The target is KorC, a bacterial protein, with the sequence: MSENNTEVIRGLIEAGTFNGYTLVNGEDWQKPTPQEIELVRALIPMTDIQLANRLDVDERTIRKWKSGQTRMVYTTWCCLCWLAGLGMPLDKIISG

The starting nanobody, numbered sequentially along its chain, is: QVQLVETGGGLVQPGGSLRLSCTASGFTFDDSLMTWYRQAPGKQRELVAVIHNPEIIFNYTDSVRGRFTISRDNTKNMVYLQMNSLKPEDTAVYYCNVAKYDSWGQGTQVTVSS

Predicted complex (target, then binder):
Amino acid sequence: MSENNTEVIRGLIEAGTFNGYTLVNGEDWQKPTPQEIELVRALIPMTDIQLANRLDVDERTIRKWKSGQTRMVYTTWCCLCWLAGLGMPLDKIISG
Amino acid sequence: QVQLVETGGGLVQPGGSLRLSCTASGFTFDDSLMTWYRQAPGKQRELVAVIHNPEIIFNYTDSVRGRFTISRDNTKNMVYLQMNSLKPEDTAVYYCNVAKYDSWGQGTQVTVSS
């Protein structure tokens, strides 16, 4: 996990500009907005081509996530969070 | 290569103001997430403010909220931190950071003392 990236996202959650329920197990998961996807993408030290190759998707798909033209699938989101050093949302269980 | 240069630090009295600047080069600035951090002697580095393009997103720690304002100028590849109503507790080295590359500038010293 990246301490820097985790601190940035925690700060944004505290400010009310990033929804913490995007970073939890699928049972409680709320879909990220295009802005939230863009923020997590900004934390991944890869070009769009490198990221597309790592995820086995077309580079256009990455741009479509940012614009909101393609919905974000939970498993893909988990991969993005992992690559951004934020940990794996699958492991985050909310009590209750 | 990524380069970040902070300027604008100095010595001010409590209640004073300073404007910090960060000049960035060596990466695509338009889609970067830019951050100001500060580190006081003997303390861990602290997040101060965050800004992102194309949407402007601000995050301020409680200790600076309402006193500090982050902004950016994409035509000049610059990020700014306007610091008002400065307190001795704001004394620190202030760093500009590009989260994506975990890249840091040399920092600029801000000292608030009577």

The site is largely helical. One part lies near the N-terminus of KorC and includes V8, G11 and L12, while the other runs from Q35 into the loop at P45. At the start, the nanobody's framework residue L47 rests on target G11. In CDR2, V50 covers target V8 and L12, and H52 lies against E38, L39 and A42. K100 in CDR3 reaches target P45. All structures and statements about binding here come from prediction, and none has been measured.

The first mutant combines I56L in CDR2 with A99P in CDR3, for a large predicted gain. I56 has no consistent partner, whereas L56 reaches target Q35. A99 only grazes target N5 and L43, but P99 sits against N4 and V8, and nearby Y101 settles on target P45. Proline may both fill this space and stiffen the loop, although the two mutations cannot be credited separately. Both are carried forward in the current lead.

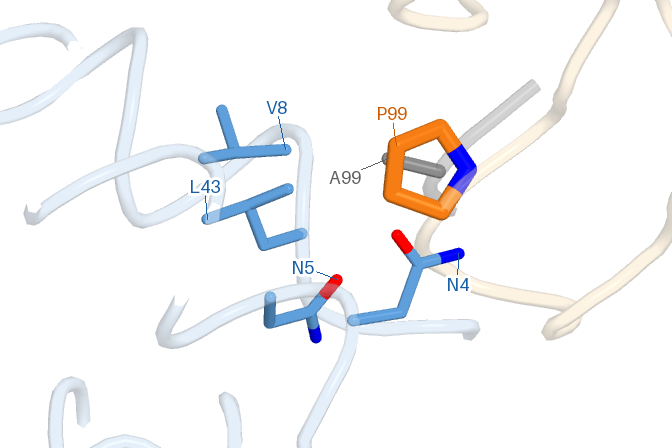
A99P with target N4, N5, V8 and L43, showing the old side chain in gray, the new one in orange and target residues in blue. Here and below, any dashes link polar atoms that lie close in one sampled model; the text goes by what most predictions agree on, which may be fewer bonds.

P99Y, in CDR3, is expected to hurt badly. The proline fits against target N4 and V8, but with tyrosine the complex cannot be modelled with confidence. A bulky aromatic ring may not fit here, and the backbone restraint of proline is gone as well. P99 stays.

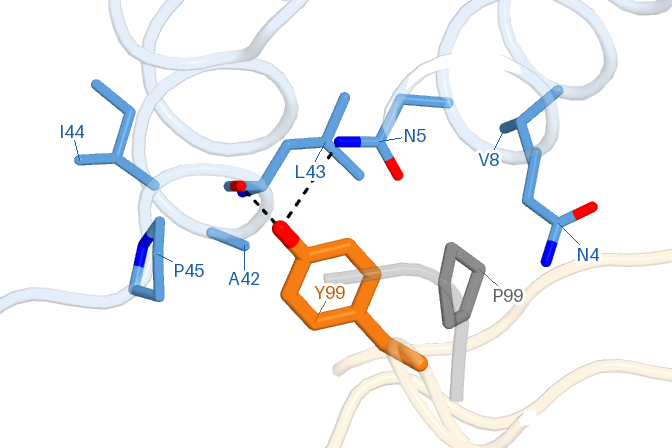
P99Y with target N4, N5, V8, A42, L43, I44 and P45.

Pairing T28D in CDR1 with H52L in CDR2 has a positive predicted effect. Neither residue at position 28 holds a steady contact. L52 keeps the histidine's packing on target E38 and A42 but gives up its hydrogen bond to E38, which the binder's N53 now supplies. The K100 backbone gains a hydrogen bond to target N5, and D102 gains one to N4 as Y37 loses its own. Leucine plausibly suits the nonpolar A42, though its share of the gain is not isolated. Both mutations join the current lead.

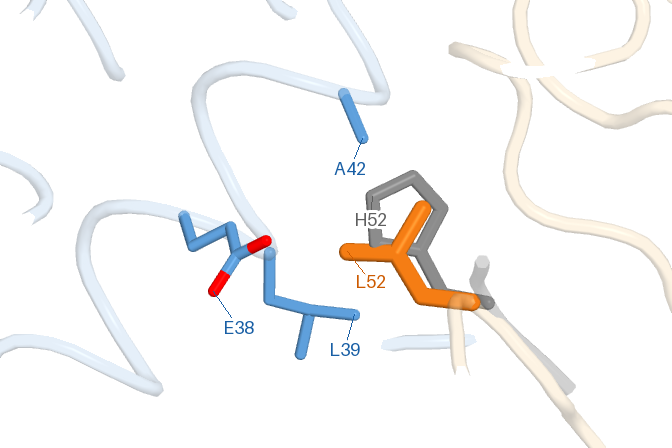
H52L with target E38, L39 and A42.

With D102T in CDR3, the predicted loss is large. The aspartate hydrogen-bonds to target N4, which threonine hardly reaches. The bonds from binder N97 to N4 and from the K100 backbone to N5 also disappear, suggesting that the β-branched residue disturbs the loop beyond its own position. D102 is kept.

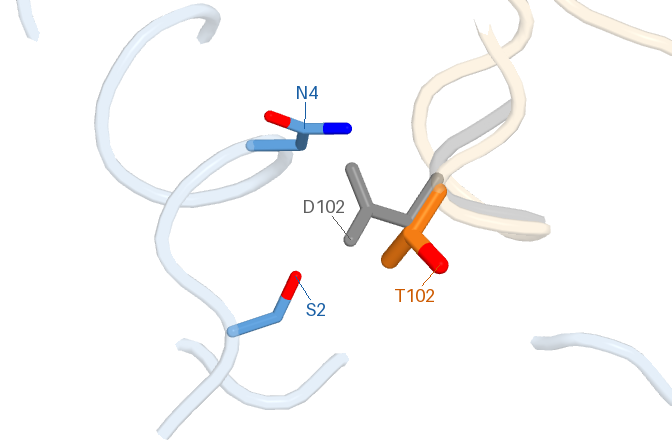
D102T with target S2 and N4.

The CDR3 mutation K100W has a strongly negative predicted effect. Lysine lies along target L43 and P45 while its backbone bonds to N5. Tryptophan shifts to I44 and P45, the backbone bond breaks, and binder Y101 leaves P45. Framework L47 gains contact with target V8 and G11, hinting that the large ring moves the whole binder. The current lead is unchanged.

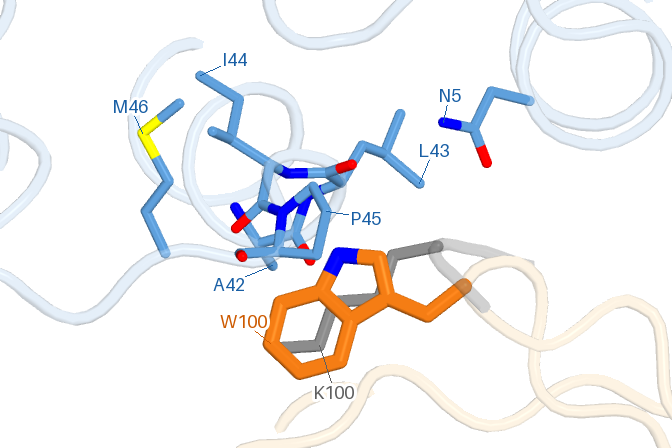
K100W with target N5, A42, L43, I44, P45 and M46.

Together, L52Y in CDR2 and N97T in CDR3 are expected to hurt. Tyrosine covers target E38 and A42 as leucine does, but binder N53 and L56 both lose hold of E38. The shorter T97 only brushes target N4, to which asparagine hydrogen-bonds, and Y37 bonds to N4 instead. Either mutation could be responsible, and neither is kept.

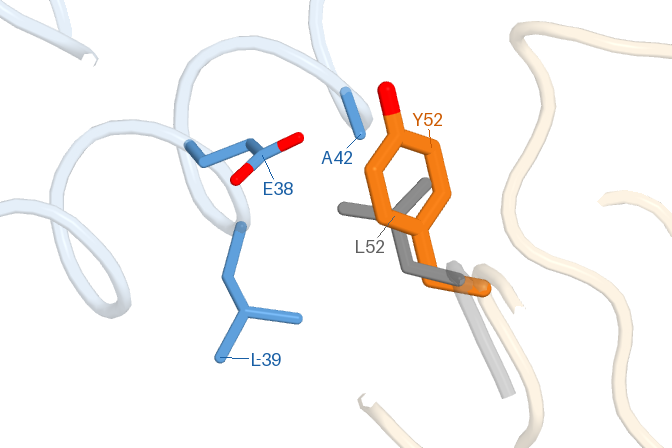
L52Y with target E38, L39 and A42.

N97F, in CDR3, brings a large predicted loss. Phenylalanine can lie against target N4 but has no polar group to replace the asparagine's hydrogen bond. The K100 backbone bond to target N5 and the L56 contact with E38 are lost too. This polar end of the site appears to need a bonding partner more than added bulk, and N97 remains.

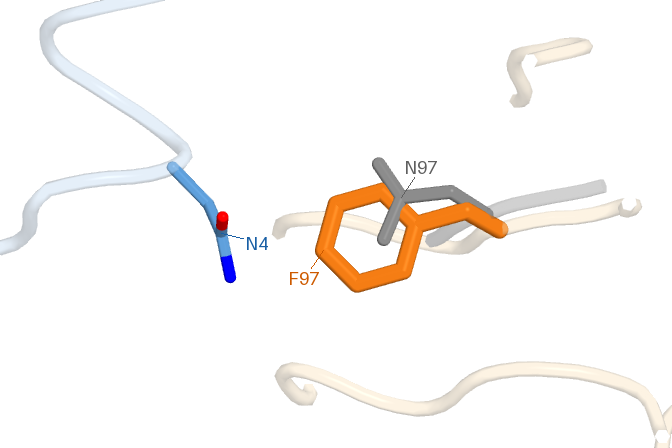
N97F with target N4.

For D31G in CDR1 with P99T in CDR3, the predicted effect is strongly negative. Position 31 is only marginally in contact with target A42 in either form. T99 touches target N4, N5 and L43 but loses the proline's contact with V8, and the K100 backbone no longer bonds to N5. Removing proline is the likelier cause, although glycine could also loosen CDR1. Both mutations are dropped.

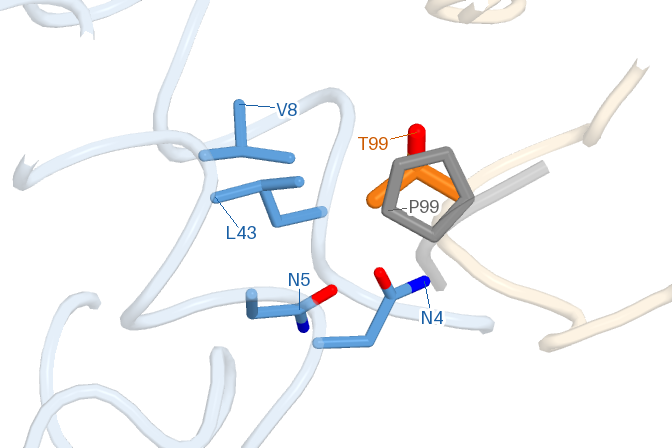
P99T with target N4, N5, V8 and L43.

K100I, in CDR3, is expected to hurt. Isoleucine keeps the contact with target L43 but loses both P45 and the backbone bond to N5, and Y101 again comes off P45. New contacts from binder L33 to target A42, and from L47 to V8 and G11, do not compensate. As with tryptophan, a more hydrophobic side chain seems to unsettle the loop, so lysine stays.

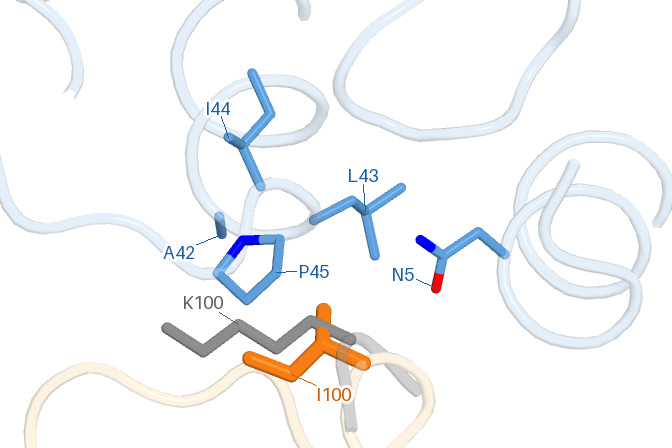
K100I with target N5, A42, L43, I44 and P45.

The mutant carrying L33Q in CDR1 and N97Y in CDR3 shows a large predicted loss. In the current lead, L33 rests on target L39 and L43, and N97 bonds to N4. The mutant yields no reliable binding geometry, so its contacts cannot be read. A polar amide facing leucines and an aromatic ring in place of N97 are both plausible liabilities. Neither is retained.

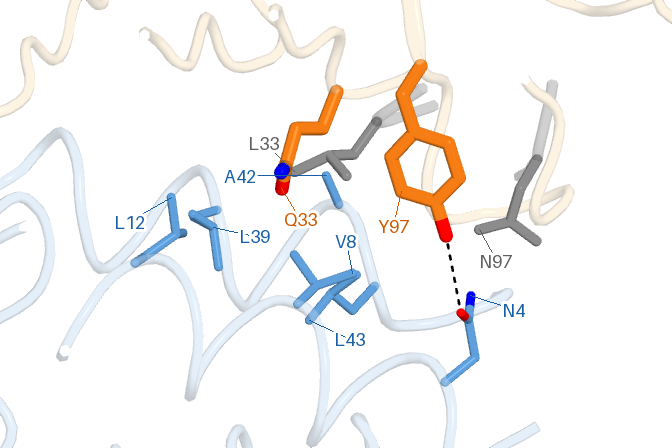
L33Q and N97Y with target N4, V8, L12, L39, A42 and L43.

Combining N97S and P99Y in CDR3 is expected to hurt severely. These replace the asparagine that bonds to target N4 and the proline that lies on N4 and V8, and again no dependable placement emerges. Since P99Y does this on its own, the mutant says little about serine at 97. The current lead stands.

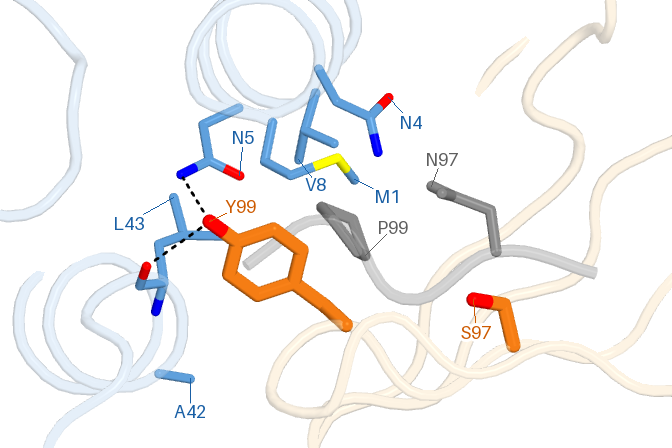
P99Y and N97S with target M1, N4, N5, V8, A42 and L43.

The predicted effect of K100V in CDR3 is negative. Valine preserves the packing on target L43 and P45, yet the backbone bond to N5 and the Y101 contact with P45 both vanish, while L47 moves onto target V8, G11 and L12. Tryptophan, isoleucine and valine thus share a pattern despite their different sizes. The slender, flexible lysine may be what lets the loop keep its position, and it is retained.

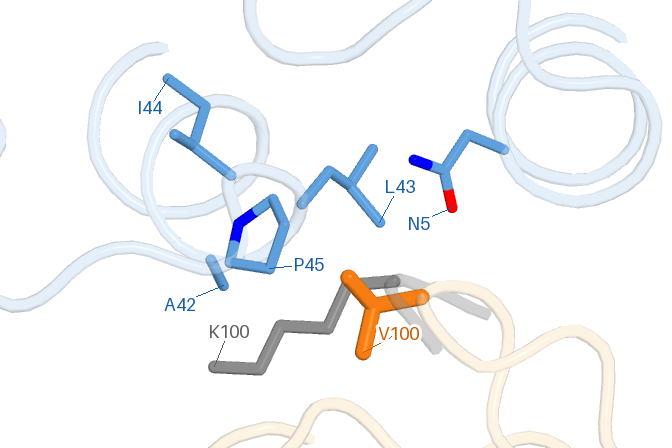
K100V with target N5, A42, L43, I44 and P45.

N97L with D102N, both in CDR3, gives a predicted loss. N102 still hydrogen-bonds to target N4, but L97 can only lean against it, and the K100 backbone bond to N5 breaks. Framework Y37 and R45 form new bonds to target E7 and N4, respectively, and L33 reaches V8, without making up the difference. The pair is not adopted.

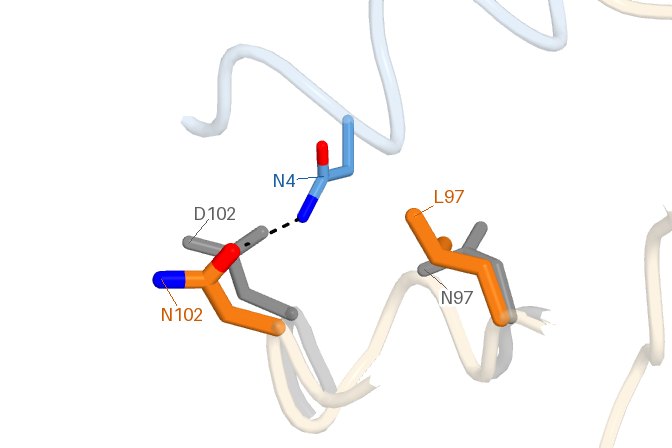
D102N and N97L with target N4.

D102N alone is expected to make little difference. Here the asparagine scarcely meets target N4, so the aspartate's charge and hydrogen bond both appear dispensable. This points to N97L as the main cost in the previous mutant, and suggests that D102T hurts through its wider effect on the loop. The current lead keeps D102.

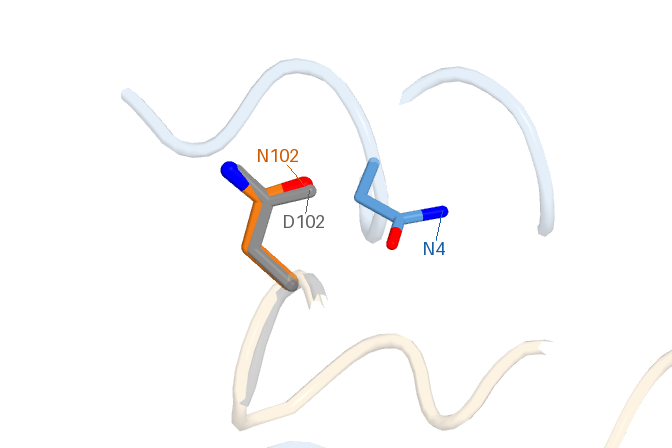
D102N with target N4.

L52G, in CDR2, has a negative predicted effect. With the side chain removed, the packing on target E38 and A42 goes, and binder N53 loses its hydrogen bond to E38. L33 picks up A42, but that is not enough. Leucine probably both covers this stretch of helix and helps position its neighbour, and it stays.

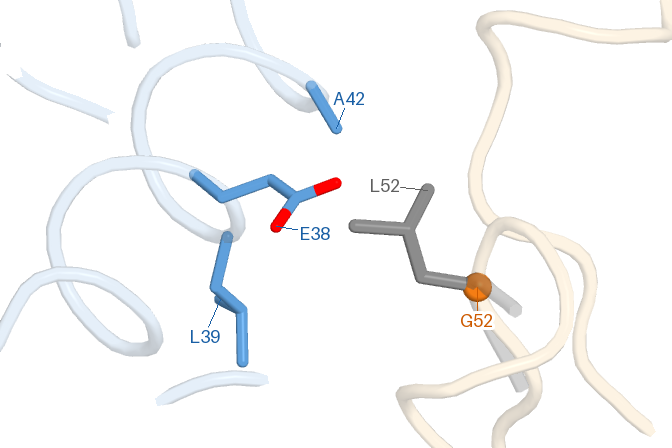
L52G with target E38, L39 and A42.

Two CDR2 mutations, L52M and F58W, together produce a large predicted loss. M52 keeps target E38 but trades A42 for L39. W58 keeps the phenylalanine's contacts with target L12 and T17 and also reaches L39. Crowding around L39 is possible, but the contacts do not clearly explain so large an effect. Both are discarded.

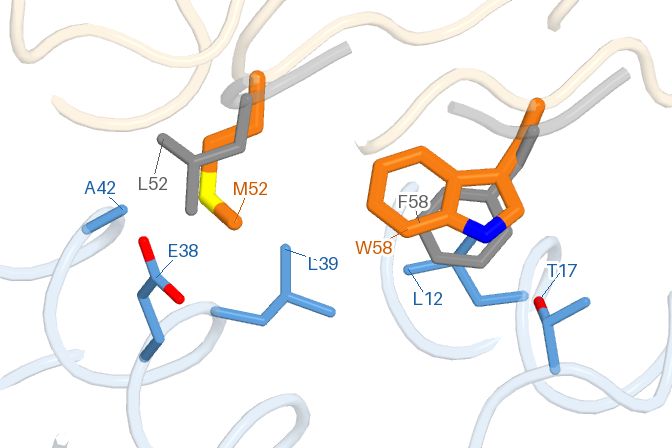
F58W and L52M with target L12, T17, E38, L39 and A42.

For T35V in CDR1, the predicted effect is neutral. Threonine and valine are similar in shape, and each makes only glancing contact with target V8. Exchanging a hydroxyl for a methyl group seems to matter little at that distance, and T35 is left in place.

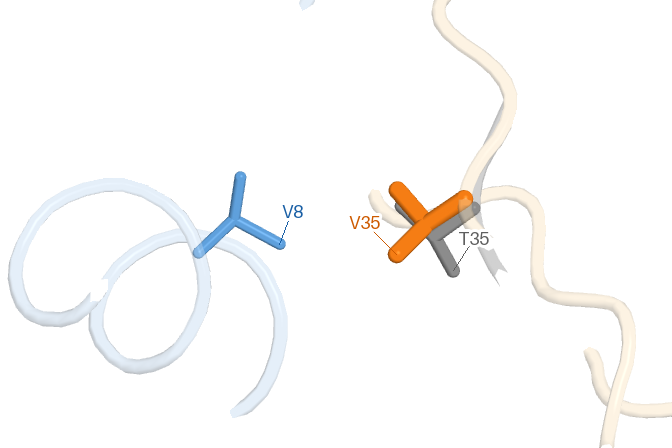
T35V with target V8.

L33I, in CDR1, is expected to help. Isoleucine keeps the leucine's contacts with target L39 and L43 and adds A42, so its branching may better match this nonpolar face of the helix. Framework Y37 gains hydrogen bonds to target N4 and E7, while D102 loses its bond to N4, consistent with that bond being optional. I33 enters the current lead.

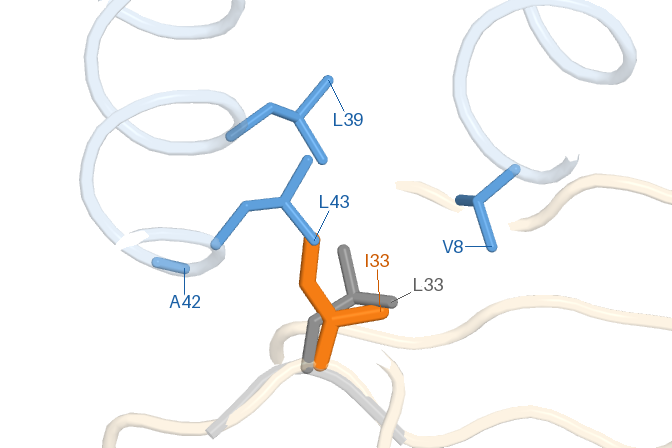
L33I with target V8, L39, A42 and L43.

V50I in CDR2 with K100M in CDR3 comes out as a predicted loss. I50 touches target V8 and L12 just as valine does. The unbranched M100 preserves the backbone bond to N5 and extends the packing from L43 to I44 and P45, while binder Y60 gains contact with target G11 and a hydrogen bond to E14. The contacts do not account for the loss, which cannot be assigned to either mutation. Neither is carried forward.

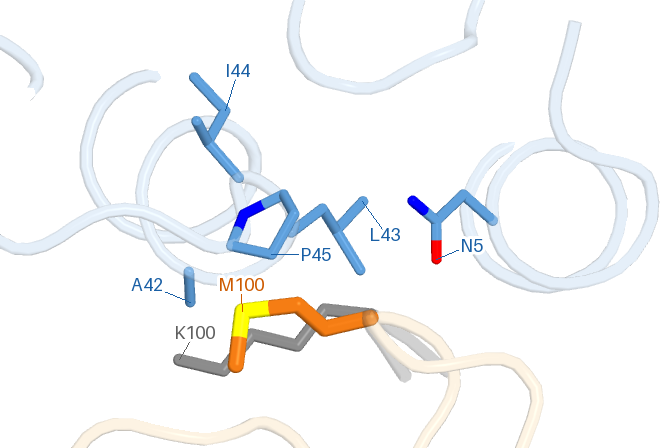
K100M with target N5, A42, L43, I44 and P45.

The best design overall carries T28D, L33I, H52L, I56L and A99P. It has a confidently modelled interface and a large predicted gain over the start, and its sequence is: QVQLVETGGGLVQPGGSLRLSCTASGFDFDDSIMTWYRQAPGKQRELVAVILNPELIFNYTDSVRGRFTISRDNTKNMVYLQMNSLKPEDTAVYYCNVPKYDSWGQGTQVTVSS

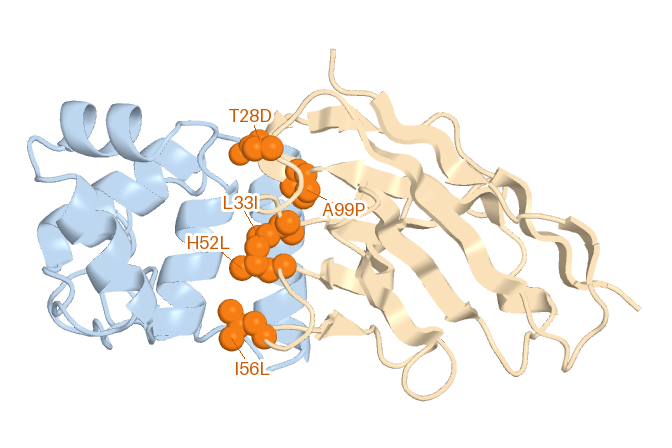
The final complex, with the target in pale blue, the binder in pale orange and side chains that differ from the start as orange spheres.

Against KorC, the predictions favor medium-sized aliphatic side chains on the nonpolar helical surface. Binder I33 covers target L39, A42 and L43, V50 covers V8 and L12, L52 covers E38, L39 and A42, and L56 lies along Q35 and E38. Polar partners are favored around this patch: N53 bonds to target E38, Y37 bonds to N4 and E7, and R45 forms a salt bridge with E7. In CDR3, the preferred arrangement has asparagine at 97 bonding to target N4, compact proline at 99 against N4, N5 and V8, and lysine at 100 lying on L43 with its backbone bonded to N5, while Y101 rests on P45.

The predictions argue against aromatic residues at 97, 99 or 100, β-branched residues at 100 or 102, and removing the side chain at 52. Valine at 35 and asparagine at 102 appear tolerated. Added hydrophobic contact is not expected to pay when it costs the hydrogen bonds from N97 and the K100 backbone to target N4 and N5.